# A nanobody against an NTF2 family protein

The binder covered a surface where helices, strands and loops meet on a nuclear transport factor 2 family protein from Actinomycetes. Aromatic and aliphatic side chains lay there among acidic groups and exposed backbone. All structures and binding effects described here were computed, and none was measured at the bench.

Target sequence: MNTSYAPYEPALLPDAVTRYLQRSGENPDREAVASAFATDAVVEDAGSTYTGVSEIRDWIAGSSAEYTYTTTHIGQQQIGDAEWIVVGHLEGDFPGGTVDLRFHFTLEGDRIRSLVIAP

Starting nanobody: QVQLVESGGGLVQAGGSLRLSCAASGRISNIKAMGWFRQAPGKERDIVAAISWRSGSTYYADSVKGRFTISRDNAKNTVYLQMNSLKPEDTAVYYCNAKVPIYGMSLRVDSWGQGTQVTVSS

In silico complex, binder last:
């Protein structure tokens, strides 16, 4: 499949998306990240699903303190009225050393309803 | 970080039984599966048994089916391996393993214990 992404331009992204992207990562601001999600939101990450505020807070608390890495956001695409993909390039001491991840957001109002993180 | 501590290894005669325990501590809320691997001298580390944390589904290597039973105690965050009808070829260092998703990276990693020796004499 041929996927075309615009350059990363956070001013063009919904506020909830930029709150996640800017406050997540290696040392997350847990409250800021959690505040981006709707109370009944669903997150899919690493083959696991986290539903609702309590499970999502547990997910955020599962930090990657074992690894040192950087994230560079390298692309974005609006694929529906409330649906966005942002591509992050991760580089660090985790297995594989580098990876490009797709962050697939679906919004409900000013909050994230769904987030899927996958290569 | 998840920390895994094995116990219950030792010396036993062929035909005997041992029960291994592995207690998990640390950031355990996201553990998805736990299991046991073993490494005999000069061999690679091989899976023995595994249990899915949420569903309780189990897996066993063919060489141990019918003789070994994996179980869990969620209240103690502990997994057990009951080893019956032990044979000399079961001699190995047994390692506890946990599969843990890493927040925000689309990555699962293995966490390992230090291992416990099981020696089965004929």
């Amino acid at each position: 499949m041929n996927t075309s992404y615009a350059p990363y331009e956070p001013a063009l992204l919904p506020d909830a998306v930029t709150r996640y992207l800017q406050r997540s990562g290696e040392n997350p601001d847990r409250e800021a990240v959690a505040s981006a999600f709707a109370t009944d939101a669903v997150v899919e990450d690493a083959g696991s699903t986290y539903t609702g505020v309590s499970e999502i807070r547990d997910w955020i608390a599962g930090s990657s303190a074992e690894y040192t890495y950087t994230t560079t956001h390298i692309g974005q695409q609006q694929i529906g009225d409330a649906e966005w993909i942002v591509v992050g390039h991760l580089e660090g001491d985790f297995p594989g050393g580098t990876v490009d991840l797709r962050f697939h957001f679906t919004l409900e109002g000013d909050r994230i309803r769904s987030l899927v993180i996958a290569p | 970080q998840v920390q895994l501590v094995e116990s219950g290894g030792g010396l036993v005669q062929a035909g005997g039984s041992l029960r291994l325990s592995c207690a998990a501590s640390g950031r355990i809320s996201n553990i998805k599966a736990m299991g046991w691997f073993r490494q005999a001298p000069g061999k690679e580390r091989d899976i023995v048994a595994a249990i899915s944390w949420r569903s309780g589904s189990t897996y066993y290597a063919d060489s141990v089916k019918g003789r070994f039973t994996i179980s869990r105690d969620n209240a103690k965050n502990t997994v057990y391996l009951q080893m019956n009808s032990l044979k000399p070829e079961d001699t190995a260092v047994y390692y506890c393993n946990a599969k843990v998703p890493i927040y925000g990276m689309s990555l699962r990693v293995d966490s390992w214990g230090q291992g416990t020796q099981v020696t089965v004499s004929s």

Numbering runs sequentially along each chain, without an antibody scheme. Edits always refer to the binder.

Trial 1. S106D replaced a CDR3 serine that packed against target Ile117 and hydrogen-bonded through its backbone to target Asp45. Predicted binding was far worse, and no reliable pose emerged. A carboxylate was probably unwelcome between a hydrophobic side chain and another acid.

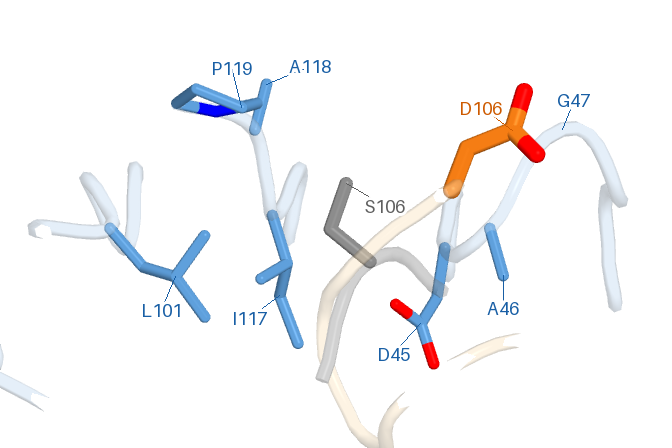
S106D near target Asp45 and Ile117, with the old side chain gray, the new one orange and target residues blue. Here and below, any dashes link polar atoms that lie close in one sampled model; the discussion ignores those that don't recur across predictions.

Trial 2. P101I+Y103E changed a CDR3 proline that grazed the target and a tyrosine lying against target Pro28, Trp59 and Ile60. The pair was predicted to bind far worse and could not be placed with confidence. Putting a charge in that hydrophobic site was the likelier cause, though neither edit was tested alone.

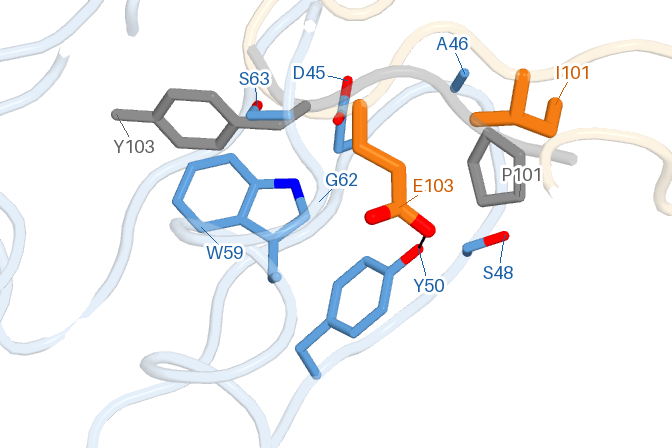
P101I+Y103E near target Ala46, Tyr50 and Trp59.

Trial 3. R108S removed a CDR3 arginine that hydrogen-bonded to the backbone of target Ala46 and Gly47. This design was predicted to bind better and became the running best. Serine only brushed Ala46, whose backbone now bonded to binder Lys32 in CDR1. The shorter side chain may have made room for that lysine.

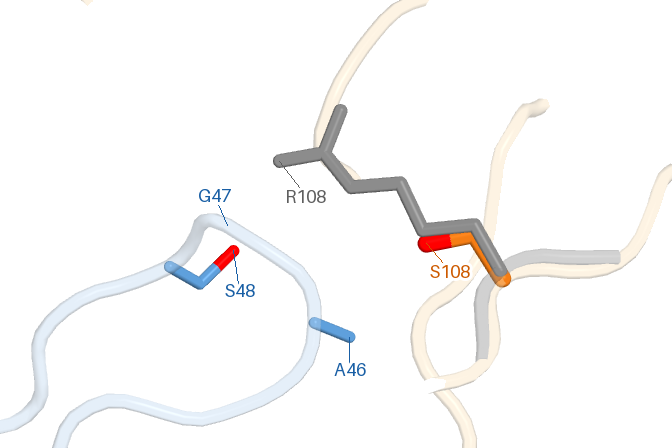
R108S beside target Ala46, Gly47 and Ser48.

Trial 4. K99E+S106A altered a CDR3 lysine with no steady target contact and the serine beside target Asp45 and Ile117. The prediction was for far better binding, and both edits were carried forward. Ala106 kept the serine's contacts, while Glu99 made no steady ones. Binder Gln1 gained contacts with target Ser63, Ala65 and Glu66, and binder Asn30 lost its bond to target Asp58. Alanine may have suited Ile117 better, or the charge reversal may have settled CDR3.

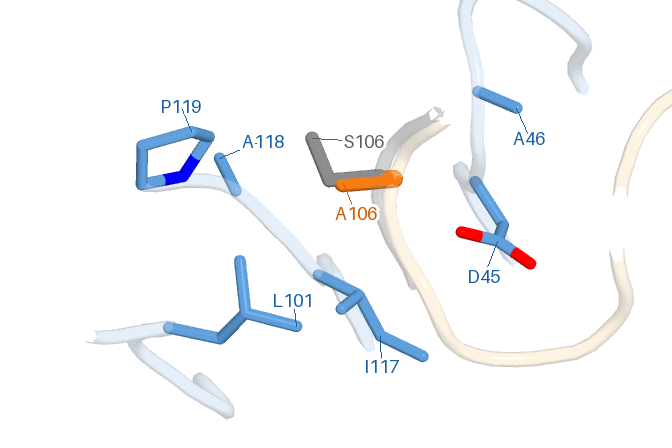
S106A beside target Asp45 and Ile117.

Trial 5. Y103F+A106Y removed the hydroxyl from binder Tyr103, now hydrogen-bonded to target Ser24, and enlarged the alanine against target Ile117. The variant was predicted to bind worse. Phe103 stayed on target Trp59 and Ile60 but lost the hydrogen bonds to Ser24 and Ser63. Tyr106 reached target Leu101 and Pro119, while binder Gln1 lost its contacts. The extra packing apparently did not repay these losses.

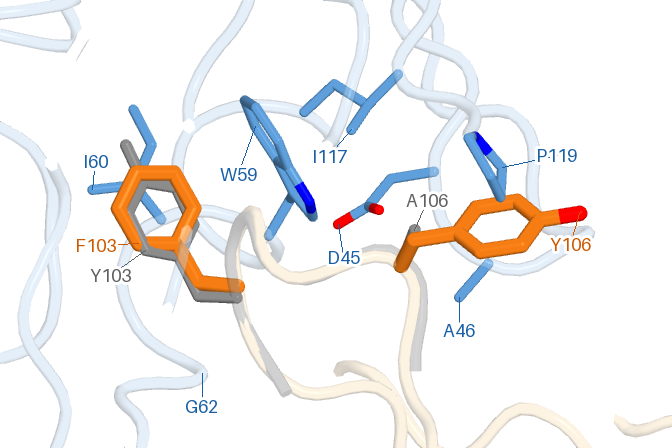
Y103F+A106Y among target Trp59, Ile60, Ile117 and Pro119.

Trial 6. Y103K+V109L exchanged the same tyrosine and a CDR3 valine resting on target Tyr67. Together they were predicted to bind far worse. Lys103 bonded to the backbone of target Gly25, Ile60 and Gly62 but left Ser24 and Pro28, and Leu109 shifted to target Glu66. A flexible, charged chain was probably a poor substitute for the ring.

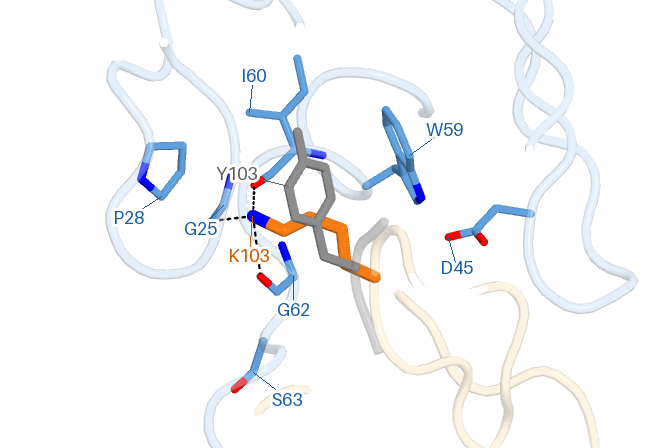
Y103K near target Gly25, Trp59, Ile60 and Gly62.

Trial 7. P101F+G104Y put aromatic rings in place of the lightly touching proline and a CDR3 glycine whose backbone bonded to target Asp45. Binding was predicted to be far worse, with no dependable pose. The glycine position may have lacked room for a side chain, although losing proline could also have reshaped the loop.

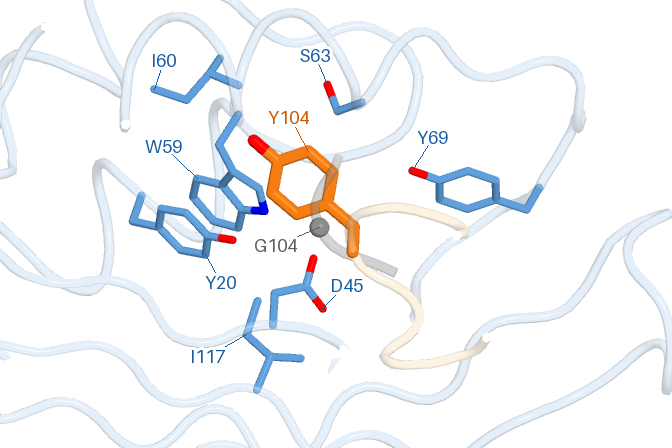
G104Y near target Tyr20, Asp45 and Trp59.

Trial 8. S29K+I102N changed a CDR1 serine bonded to the backbone of target Asp58 and a CDR3 isoleucine packed against target Ser64, Glu66 and Tyr67. This combination was predicted to bind far worse. Its pose was too uncertain to interpret, but giving up either the short hydrogen bond donor or the hydrophobic packing could have been costly.

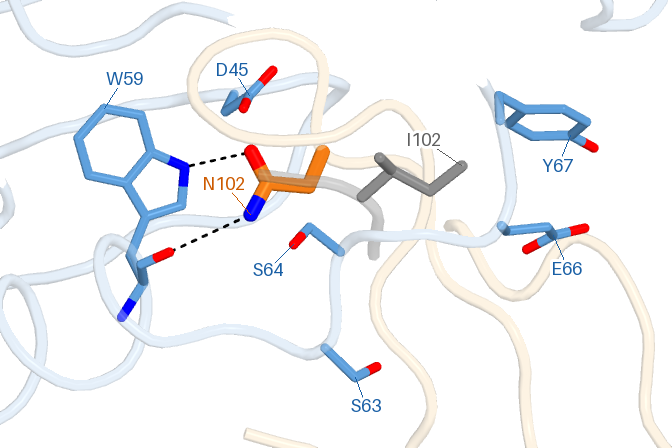
I102N beside target Ser64, Glu66 and Tyr67.

Trial 9. R27Q+I102F changed that isoleucine and a CDR1 arginine that bonded to the backbone of target Ala61 and packed on Gly62, Ser63 and, despite their like charges, Arg30. Far worse binding was predicted. Gln27 kept only the Ala61 bond, Phe102 retained the isoleucine's partners, and binder Gln1 lost its contacts. Arginine's packing may have outweighed the repulsion, or the ring may have been too bulky.

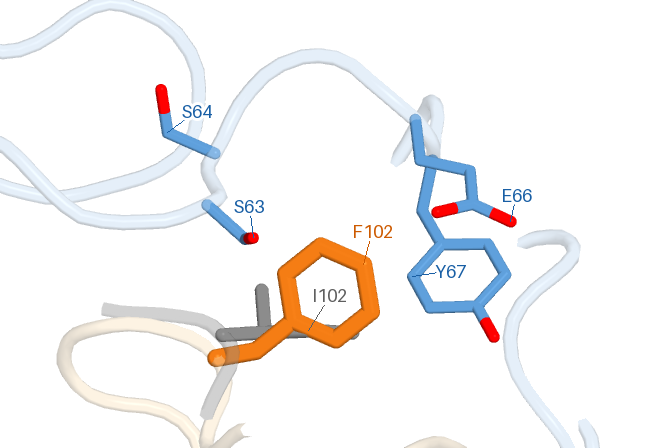
I102F against target Ser64, Glu66 and Tyr67.

Trial 10. N30V+S108D replaced a CDR1 asparagine packed on target Tyr50 and the serine brushing target Ala46. The result was predicted to bind far worse. Val30 moved to target Asp58, Asp108 still only skimmed Ala46, and binder Gln1 lost contacts. Leaving Tyr50 or adding an acid near target Asp45 might each have hurt.

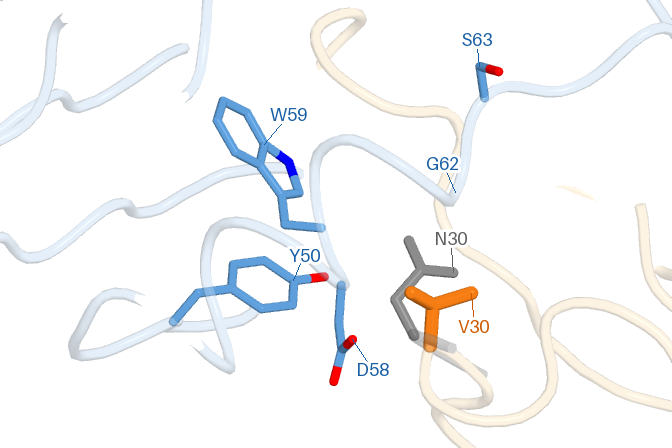
N30V near target Tyr50 and Asp58.

Trial 11. R27E+G104V reversed the charge beside target Arg30 and added a branched side chain to the glycine bonded to target Asp45. Predicted binding was again far worse, and the placement was unreliable. Any attraction to Arg30 did not rescue the pair, perhaps because valine crowded the glycine's site.

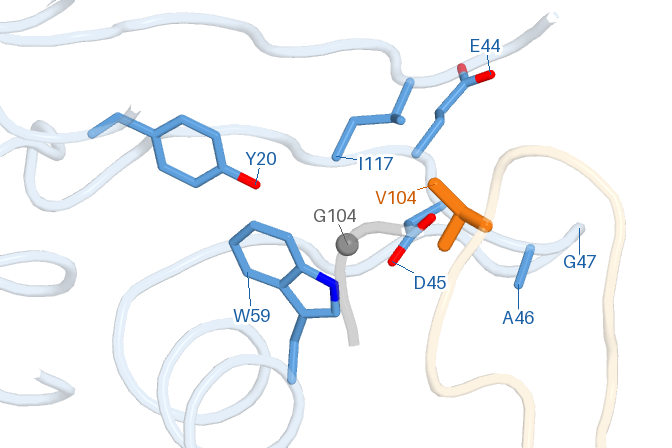
G104V, overlaid on the earlier design's pose, near target Asp45 and Trp59.

Trial 12. A33R+V109F changed a CDR1 alanine without steady target contact and the valine on target Tyr67. Predicted to bind better, the pair became the running best. Phe109 packed on target Ser63 and Glu66, while Arg33 made no steady contact. Binder Gln1 and Arg27 gained hydrogen bonds to target Ala65 and Ser63, respectively. The ring may have helped seat this target loop, though Arg33 could have contributed indirectly.

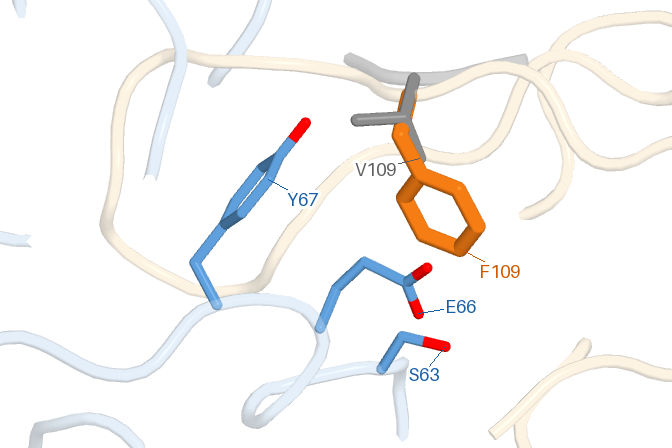
V109F beside target Ser63, Glu66 and Tyr67.

Trial 13. G104K+F109E placed charges at the glycine bonded to target Asp45 and at the newly added phenylalanine. The design was predicted to bind far worse and had no convincing pose. Lysine may not have fitted despite the nearby acid, and glutamate could have repelled target Glu66.

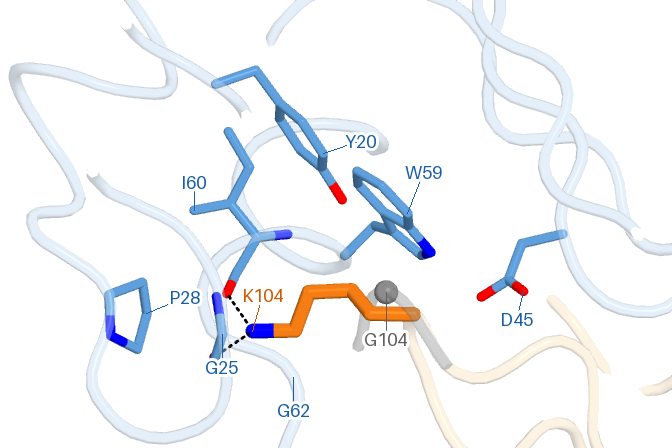
G104K near target Asp45, Trp59 and Ile60.

Trial 14. R27W replaced the arginine that packed on target Arg30 and bonded to Ala61 and Ser63. This single edit was predicted to bind far worse. Tryptophan packed along target Ala61 to Ser63 but lost both hydrogen bonds and the Arg30 contact, and binder Gln1 lost its backbone bonds to the same loop. Arginine's reach and hydrogen bonding seemed to matter more than relief from like charges.

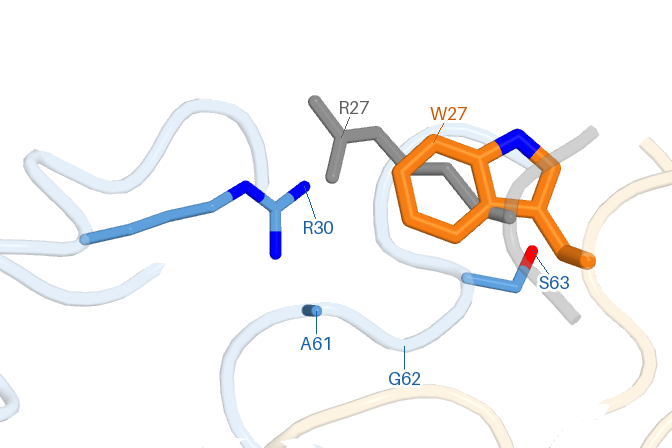
R27W beside target Arg30, Ala61, Gly62 and Ser63.

Trial 15. G104H+M105I changed the glycine at target Asp45 and the neighboring CDR3 methionine, which packed among target Tyr69, Leu90 and Phe94. The prediction was far worse binding, with no trustworthy pose. Crowding at the glycine position was again plausible, and branched isoleucine may have lacked methionine's reach.

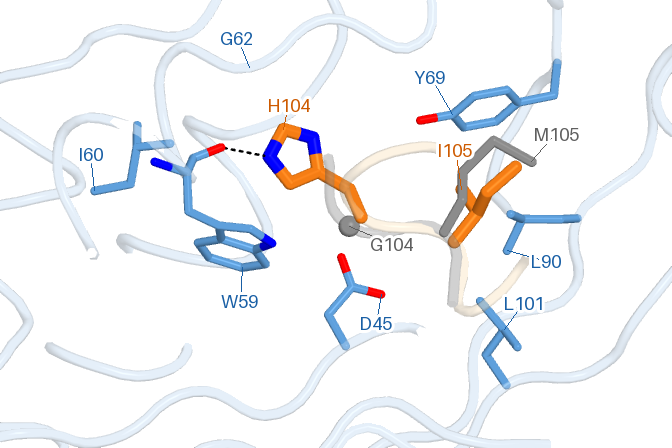
G104H+M105I near target Asp45, Tyr69 and Leu90.

Trial 16. Y103W+M105W enlarged both the tyrosine on target Trp59 and the methionine on target Leu90. The double tryptophan was predicted to bind far worse. Trp103 reached target Val33 but lost the Ser24 bond. Trp105 bonded to target Tyr69 and packed on Tyr67, which binder Leu107 no longer touched. The added contacts did not explain the result, though the larger rings may have strained the fit.

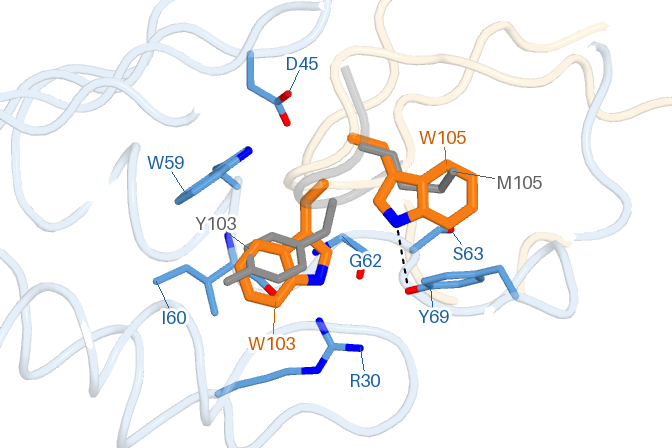
Y103W+M105W among target Asp45, Trp59, Ile60 and Tyr69.

Trial 17. S29N+I102P revisited the serine on target Asp58 and the isoleucine on target Ser64, Glu66 and Tyr67. These edits were predicted to bind far worse. Asn29 lost the hydrogen bond, Pro102 kept only Tyr67, and binder Gln1 lost contacts. New contacts between binder Asn30 and target Trp59 apparently could not compensate.

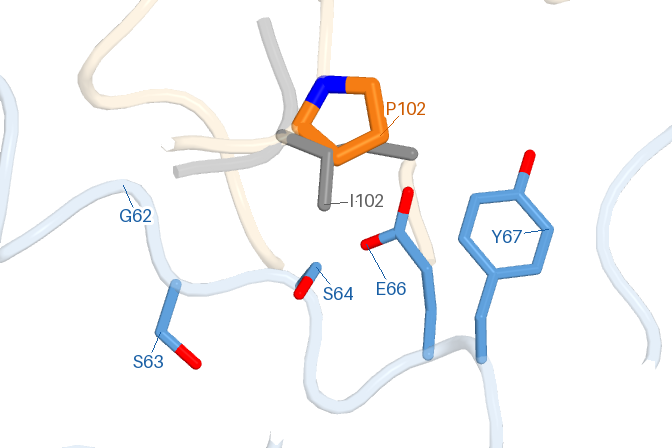
I102P near target Ser64, Glu66 and Tyr67.

Trial 18. R27G+P101T removed the arginine side chain lying along target Ala61 to Ser63 and replaced the proline that skimmed target Ala46 and Ser48. Binding was predicted to be far worse. Thr101 bonded to Ser48 and packed on target Asp45 and Ala46, but Gly27 made no steady contact and binder Gln1 again lost contacts. Losing the arginine probably contributed, as in trial 14.

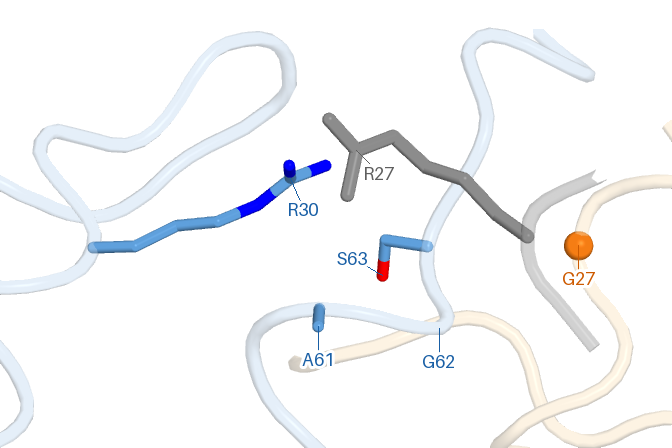
R27G near target Arg30, Ala61, Gly62 and Ser63.

The overall best came from trial 12 and carried A33R+K99E+S106A+R108S+V109F. It was predicted to bind far better than the start, with a confidently modelled interface.

Final nanobody: QVQLVESGGGLVQAGGSLRLSCAASGRISNIKRMGWFRQAPGKERDIVAAISWRSGSTYYADSVKGRFTISRDNAKNTVYLQMNSLKPEDTAVYYCNAEVPIYGMALSFDSWGQGTQVTVSS

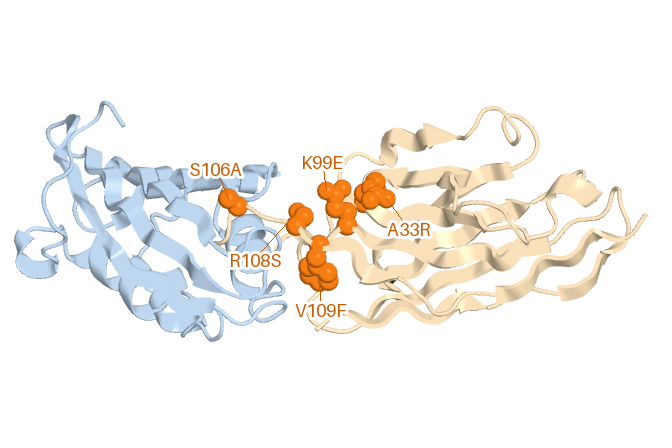
The final complex, with the target pale blue, the binder pale orange and side chains that differ from the start as orange spheres.

The predictions favored an interface built on CDR3. They preferred binder Tyr103 against target Trp59 and Ile60, with its hydroxyl available to Ser24, and flexible Met105 among target Tyr69, Leu90 and Phe94. Glycine at binder position 104 and a small, uncharged residue at 106 suited the backbone bonds to target Asp45. Serine was favored over arginine at 108. Hydrophobic binder Ile102, Leu107 and Phe109 covered the target loop from Ser63 to Tyr67.

Outside CDR3, the predictions favored binder Arg27 despite nearby target Arg30, and a short hydrogen bond donor at 29. Binder Gln1 held the target loop, and binder Arg54, never edited, formed a salt bridge with target Glu55.

The changes to avoid, by these predictions, were charges at binder positions 103 and 106, any of the tested side chains at 104, acids at 108 and 109, and extra bulk merely to add contacts. Most of those edits came in pairs, so the clearest individual evidence was for keeping Arg27, using Ser108 and keeping aspartate out of position 106.